Engineer: The target is a DUF2007 domain-containing protein from Thermosipho melanesiensis, or possibly one domain of it, and the binder is a 120-residue nanobody.

Target sequence: MWKKLTEVDGEINAKIIEGLLKTNNIECVLEIVSEPFPKAYFGSSTFFAIYVKENDFEIAKNLINPNPI

Starting binder: QVQLQESGGGLVQPGGSLRLSCAASGLPSFIIYMSWYRQAPGKERELVATTNFITRRIQYADSVKGRFTISRDNAKNTVSLQMNSLKPEDTAVYYCNLYEYSYDSSGNYWGQGTQVTVSS

Modelled complex:
Amino acid sequence: MWKKLTEVDGEINAKIIEGLLKTNNIECVLEIVSEPFPKAYFGSSTFFAIYVKENDFEIAKNLINPNPI
Amino acid sequence: QVQLQESGGGLVQPGGSLRLSCAASGLPSFIIYMSWYRQAPGKERELVATTNFITRRIQYADSVKGRFTISRDNAKNTVSLQMNSLKPEDTAVYYCNLYEYSYDSSGNYWGQGTQVTVSS
């Protein structure tokens, strides 16, 4: 089962997270976040959602954020 | 190689304010997040605040919420920690941390720390 790890602004940021997960042997899927109104109309960049398998969710979350104390 | 330099520590009375700064040099490939940690004598190092450069999420330890504010200055590769309403229990060495991603590796960098002392 795929679980949403995070959303990021722009393809460069999405590729950075994908690369970090891949380097740590975590499988992920990127999905463009659709809008009813094109973001280019408002000068915004494209958002991406990043999904990982449910069993990898906590490890992936702790990889992209510092561990809580 | 990334280097971190903290500044802004010192002695302040309870209820006072300090602003810490951390300057990053050595041009990291991709900064994932920058954080402030602190360590009081005889205690474990604890996370105080973090700002994620990719997801834009900001997090604070419960003990500092509403009193401390982390911010970044994109023009200077600097993160700051504004510390208001300081208490004696905030006394610690404060460390800057940077988590970097490079093509096939990742790693943490740490500064040498700056002393904050809150005392009457």

Where is the site?

Analyst: It spans the target's helical surface from Asn13 to Asn24, neighbouring strand residues such as Thr6 and Asp9, and the stretch from Leu63 to Pro68 where a helix runs into a loop. Every structure and binding verdict here comes from computation rather than experiment. Numbering is sequential along each chain, with no antibody scheme. Each round makes replacements in the reference, meaning the best binder so far.

Engineer: Is the variant with isoleucine in place of Asn52 and alanine in place of Ile54 an improvement over the starting reference?

Analyst: No, it's predicted to be a large step backward. In CDR2, Asn52 hydrogen-bonds to the backbone of target Ile64, and Ile54 rests against target Asn13, Ile16 and Ile17. An isoleucine side chain cannot make that bond, and alanine covers much less surface. Either loss could explain why the variant has no reliable pose.

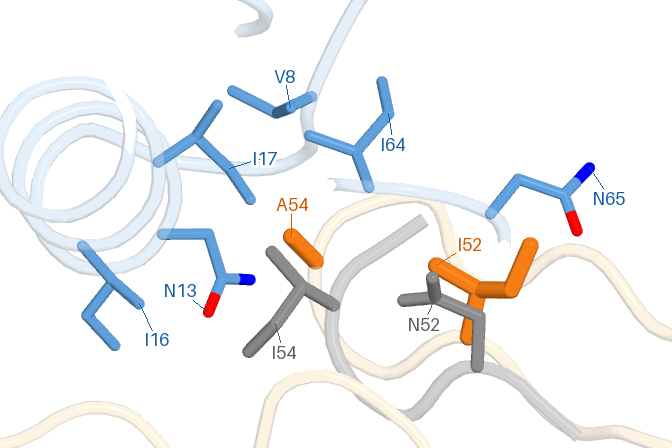
Isoleucine in place of Asn52 and alanine in place of Ile54 near target Asn13, Ile16, Ile17 and Ile64, with old side chains gray, new ones orange and target residues blue. These views use one predicted model apiece and draw its polar contacts as dashes; the text goes by what most predictions agree on, which may be fewer bonds.

Engineer: Describe binding with isoleucine in place of Tyr101 and histidine in place of Tyr103.

Analyst: It is modelled as far weaker than the reference, with no dependable placement. In CDR3, Tyr101 covers target Gly19 and Leu20, while Tyr103 has no lasting contact. Losing the ring at 101 is the likelier cause, since glycine leaves a flat patch on a helix that suits an aromatic face.

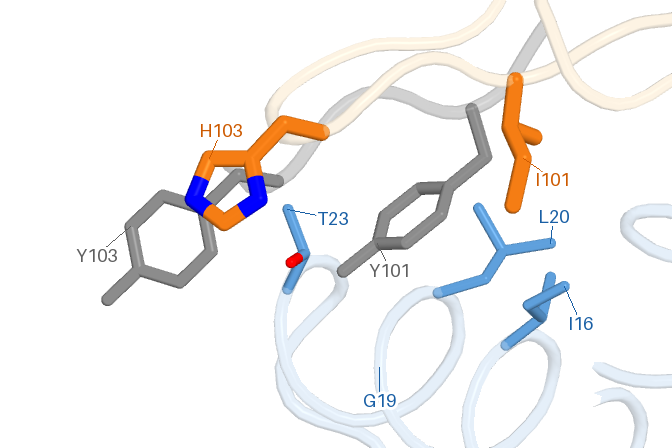
Isoleucine in place of Tyr101 and histidine in place of Tyr103, with target Gly19, Leu20 and Thr23.

Engineer: Do valine in place of Phe30 and glycine in place of Asp104 bring about stronger binding?

Analyst: Yes, stronger binding is predicted, and both carry into the new reference. Valine in CDR1 meets target Ile16 as phenylalanine does, and position 104 in CDR3 only grazes target Thr23 either way. These contacts don't explain the gain or show which replacement supplies it.

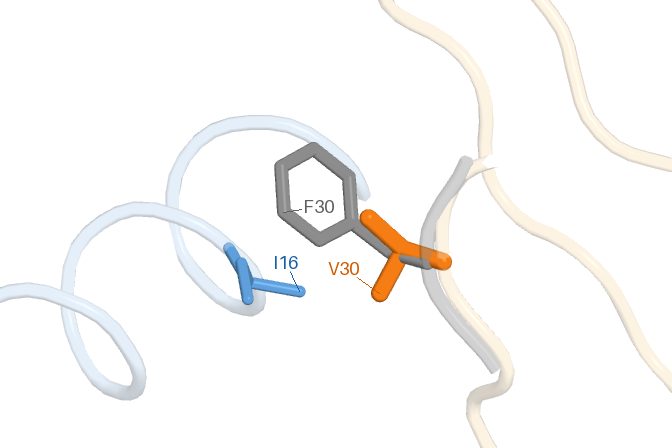
Valine in place of Phe30, beside target Ile16.

Engineer: Would switching to phenylalanine in place of both Tyr101 and Gly104 improve our hit?

Analyst: No, a setback is expected. In this reference, Tyr101 also hydrogen-bonds to the backbone of target Gly19. Phe101 still covers target Gly19 and Leu20 and reaches Thr23, but lacks the hydroxyl, which may matter. Phe104 finds no stable partner, and binder Leu47 loses its contact with target Pro68.

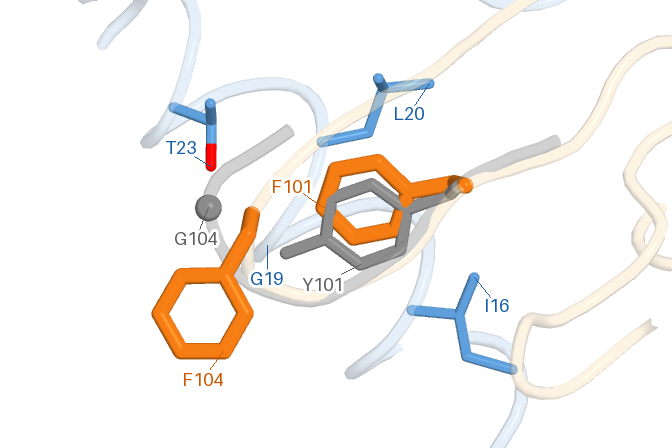
Phenylalanine in place of Tyr101 and Gly104, with target Gly19, Leu20 and Thr23.

Engineer: True or false: phenylalanine in place of Tyr33 and glutamine in place of Arg57 would favor binding.

Analyst: False; they are predicted to disfavor it heavily, leaving the pose uncertain. Tyr33 in CDR1 lies against target Ile64, Asn65 and Pro66, whereas Arg57 in CDR2 just brushes target Asn65. The tyrosine hydroxyl may suit that partly polar stretch, though the lost charge could also count.

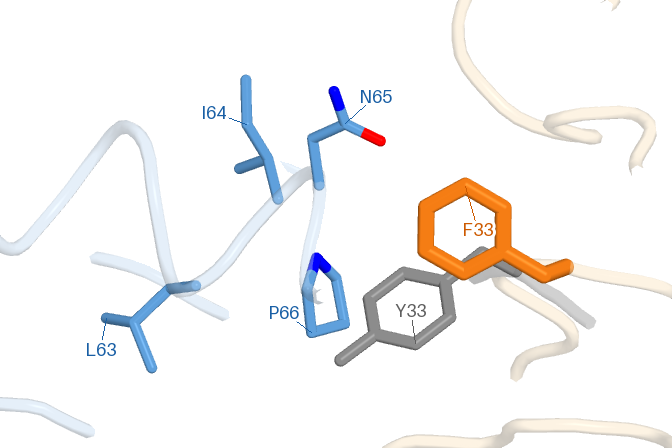
Phenylalanine in place of Tyr33, beside target Ile64, Asn65 and Pro66.

Engineer: What consequence do leucine in place of Ile54 and alanine in place of Gln59 have?

Analyst: Computed binding becomes weaker. Leu54 keeps the contacts with target Asn13, Ile16 and Ile17, while Ala59 in CDR2 gives up a faint touch on target Asn65 and Pro66. Binder Arg57 gains packing and a hydrogen bond with target Asn65, but binder Ile32 and Tyr99 leave target Leu20, and binder Leu47 leaves target Pro68. That suggests a shift in seating that costs more than the new bond returns.

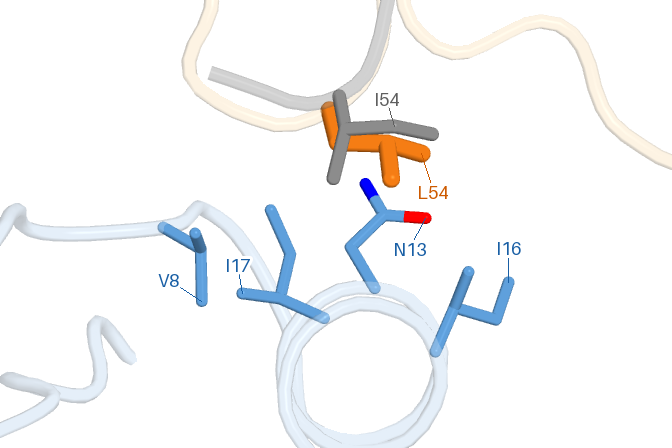
Leucine in place of Ile54, with target Asn13, Ile16 and Ile17.

Engineer: Is tryptophan in place of Tyr33, with isoleucine in place of Thr50, an improvement?

Analyst: No, it's a big step backward in the predictions, without a trustworthy pose. Tyr33 and the CDR2 residue Thr50 both press on target Pro66, so enlarging them together may crowd the proline.

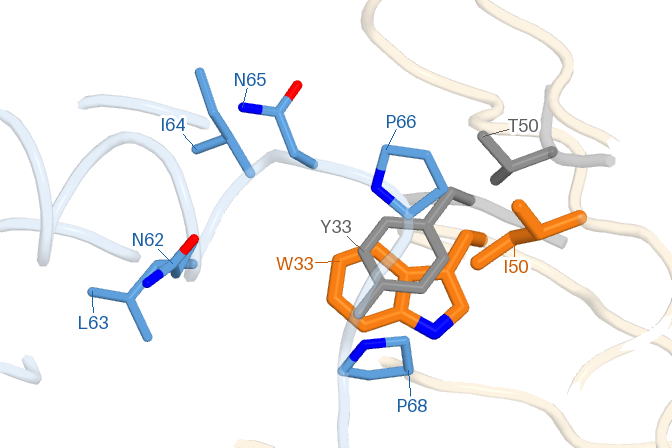
Tryptophan in place of Tyr33 and isoleucine in place of Thr50, near target Ile64, Asn65 and Pro66.

Engineer: How does the variant with threonine in place of Tyr33 and asparagine in place of Thr55 compare?

Analyst: It is expected to bind far more weakly than the reference, and its placement is unresolved. Threonine is probably too short to cover target Ile64 through Pro66 as the ring does. The contact between Thr55 in CDR2 and target Thr6 may suffer too.

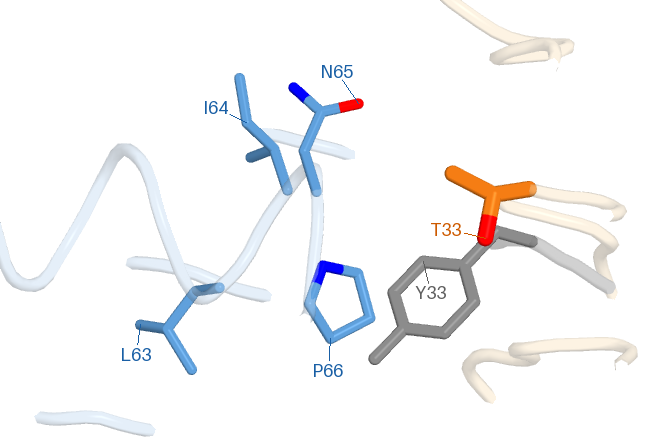
Threonine in place of Tyr33, with target Ile64, Asn65 and Pro66.

Engineer: Do valine in place of Tyr33 and serine in place of Tyr99 strengthen binding?

Analyst: No, predicted binding weakens sharply, and no clear pose emerges. Tyr99 in CDR3 bridges target Leu20 and Leu63, next to the stretch that binder Tyr33 covers. Trading both rings for small side chains plausibly hollows out the interface.

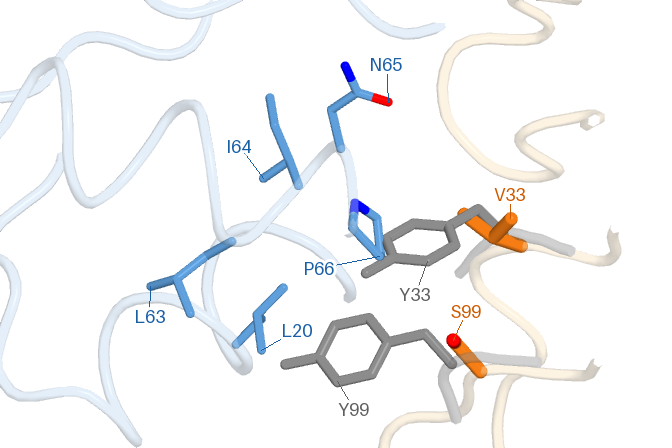
Valine in place of Tyr33 and serine in place of Tyr99, with target Leu20 and Leu63 through Pro66.

Engineer: Would methionine in place of Asn52 and leucine in place of Tyr99 give us a better hit?

Analyst: No, it's a major predicted setback, with no firm pose. Methionine cannot reproduce the amide's bond to the backbone of target Ile64, and leucine may not span target Leu20 and Leu63 as tyrosine does. Hydrophobic character alone seems insufficient for this pair.

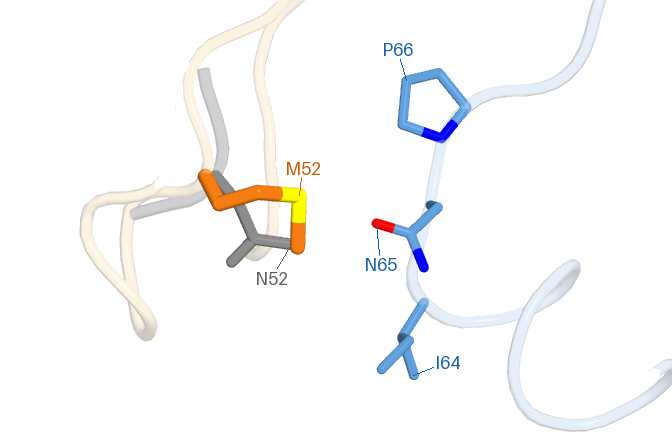
Methionine in place of Asn52, near target Ile64, Asn65 and Pro66.

Engineer: True or false: phenylalanine in place of Thr50 and threonine in place of Gln59 would favor binding.

Analyst: False; modelled binding is much worse. Phe50 keeps the contact with target Pro66 and adds Asn65, while Thr59 loses glutamine's light touch on both. The contacts don't account for so large a drop, although a bulky residue at 50 may fit poorly.

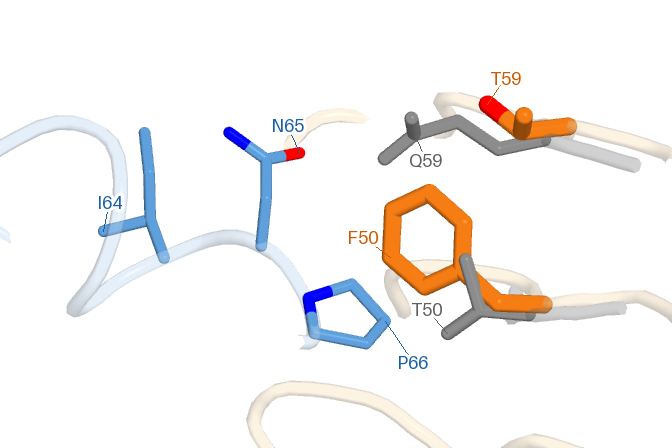
Phenylalanine in place of Thr50 and threonine in place of Gln59, with target Asn65 and Pro66.

Engineer: What follows from lysine in place of Tyr101 and threonine in place of Ser105?

Analyst: Binding is predicted to become far weaker, and the pose is doubtful. A flexible, charged chain is probably a poor substitute for a ring that covers target Gly19 and Leu20 and bonds to the backbone there. Ser105 in CDR3 only skims target Thr23, making it the less likely cause.

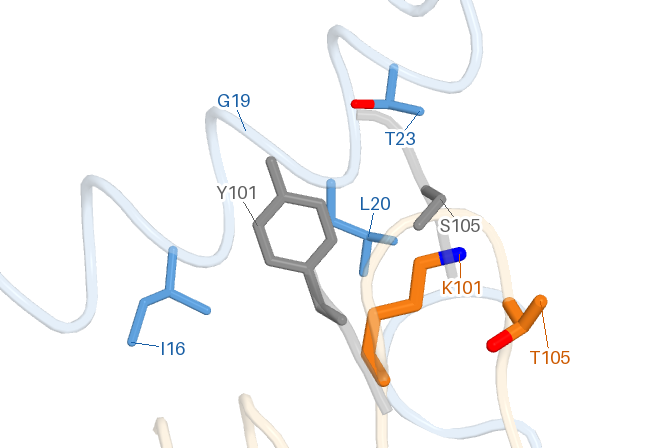
Lysine in place of Tyr101 and threonine in place of Ser105, with target Gly19, Leu20 and Thr23.

Engineer: Does aspartate in place of Ile54, with leucine in place of Arg57, improve on the reference?

Analyst: No, it's computed as a long step backward, with no reliable placement. Putting a carboxylate where Ile54 meets target Ile16 and Ile17 would likely strip its water without offering an opposite charge. Replacing Arg57, despite its marginal contact with target Asn65, may contribute.

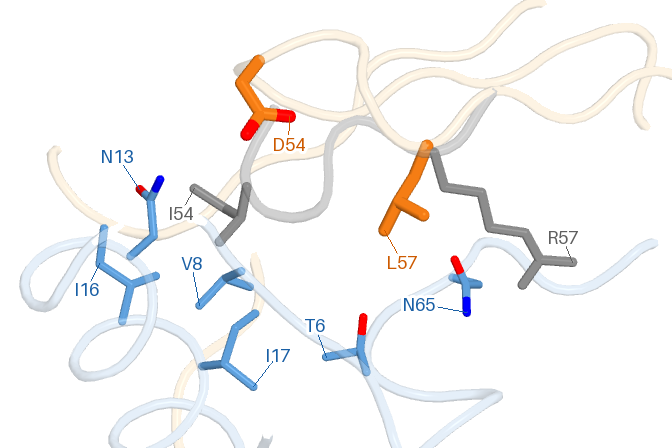
Aspartate in place of Ile54 and leucine in place of Arg57, laid onto the reference pose near target Ile16, Ile17 and Asn65.

Engineer: Describe the variant with asparagine in place of Tyr101 and aspartate in place of Ser105.

Analyst: It is predicted to bind much more weakly than the reference and has no convincing pose. Asparagine can hydrogen-bond, but presumably lacks tyrosine's reach and broad face over target Gly19 and Leu20. The effect of a charge at 105, where serine grazes target Thr23, can't be separated out.

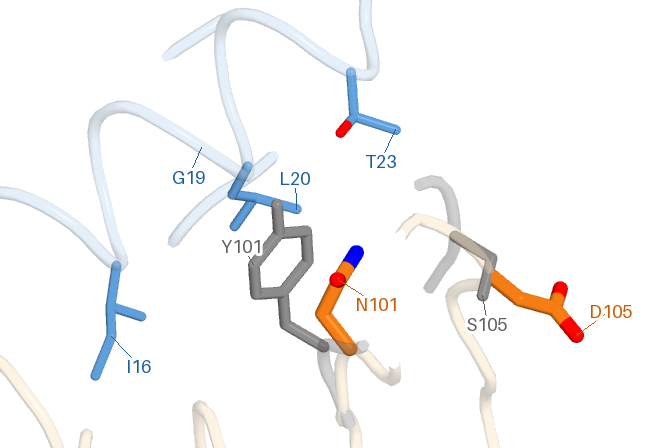
Asparagine in place of Tyr101 and aspartate in place of Ser105, laid onto the reference pose near target Gly19, Leu20 and Thr23.

Engineer: Do histidine in place of Gln59 and serine in place of Gly104 bring stronger binding?

Analyst: No, modelled binding weakens. The old residues lightly touch target Asn65 and Pro66, and Thr23, respectively, and neither new one holds a contact. Binder Ile32 also parts from target Leu20, and binder Leu47 from target Pro68, so changes at the rim may disturb packing elsewhere.

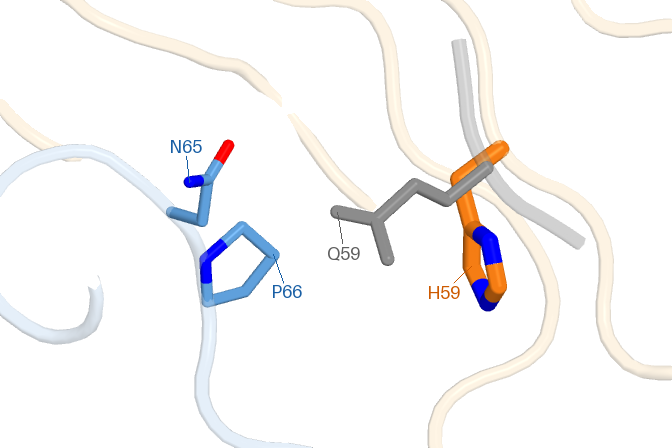
Histidine in place of Gln59, with target Asn65 and Pro66.

Engineer: Would moving to tyrosine in place of Val30 and aspartate in place of Ser106 improve our hit?

Analyst: Yes, it's a predicted improvement, and this becomes the reference. Tyr30 keeps the contact with target Ile16. In CDR3, Ser106 scarcely reaches target Leu20, whereas Asp106 sits against it and hydrogen-bonds to target Asn24. That bond is a plausible source of the gain, but the round doesn't isolate it from Tyr30.

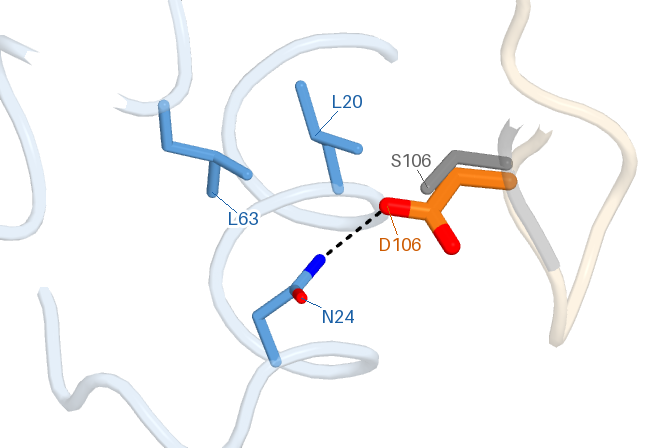
Aspartate in place of Ser106, with target Leu20, Asn24 and Leu63.

Engineer: Which design is best overall?

Analyst: That one, which differs from the start by tyrosine in place of Phe30, glycine in place of Asp104 and aspartate in place of Ser106. Its predicted binding is far better than the starting binder's, with moderate confidence in the modelled interface.

Final binder: QVQLQESGGGLVQPGGSLRLSCAASGLPSYIIYMSWYRQAPGKERELVATTNFITRRIQYADSVKGRFTISRDNAKNTVSLQMNSLKPEDTAVYYCNLYEYSYGSDGNYWGQGTQVTVSS

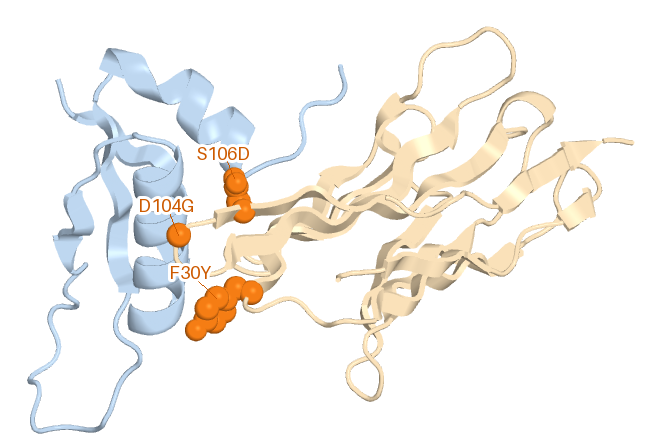
The whole final complex, with the target pale blue, the binder pale orange and side chains that differ from the start as orange spheres.

Engineer: What does this target want from a binder?

Analyst: The predictions favor broad nonpolar coverage with a few polar anchors, though paired replacements make each position's preference an inference. Binder tyrosines carry much of the interface: Tyr33 over target Ile64 through Pro66, Tyr99 across target Leu20 and Leu63, and Tyr101 over target Gly19 and Leu20. They also favor keeping isoleucine at 54 against target Ile16 and Ile17, and compact threonine at 50 beside target Pro66. Binder Ile32 and Leu47 add packing, while position 30 accommodates valine or an aromatic ring on target Ile16.

The modelled anchors are binder Asn52 to the backbone of target Ile64, binder Asp106 to target Asn24, and a salt bridge from binder Arg56, which no round varies, to target Asp9. The predictions argue against replacing those three tyrosines, even with other aromatics, making 52 nonpolar, shrinking or charging 54, and enlarging 50. Even lightly engaged positions deserve care, since every variant that replaces binder Arg57 or Gln59 is predicted to bind more weakly.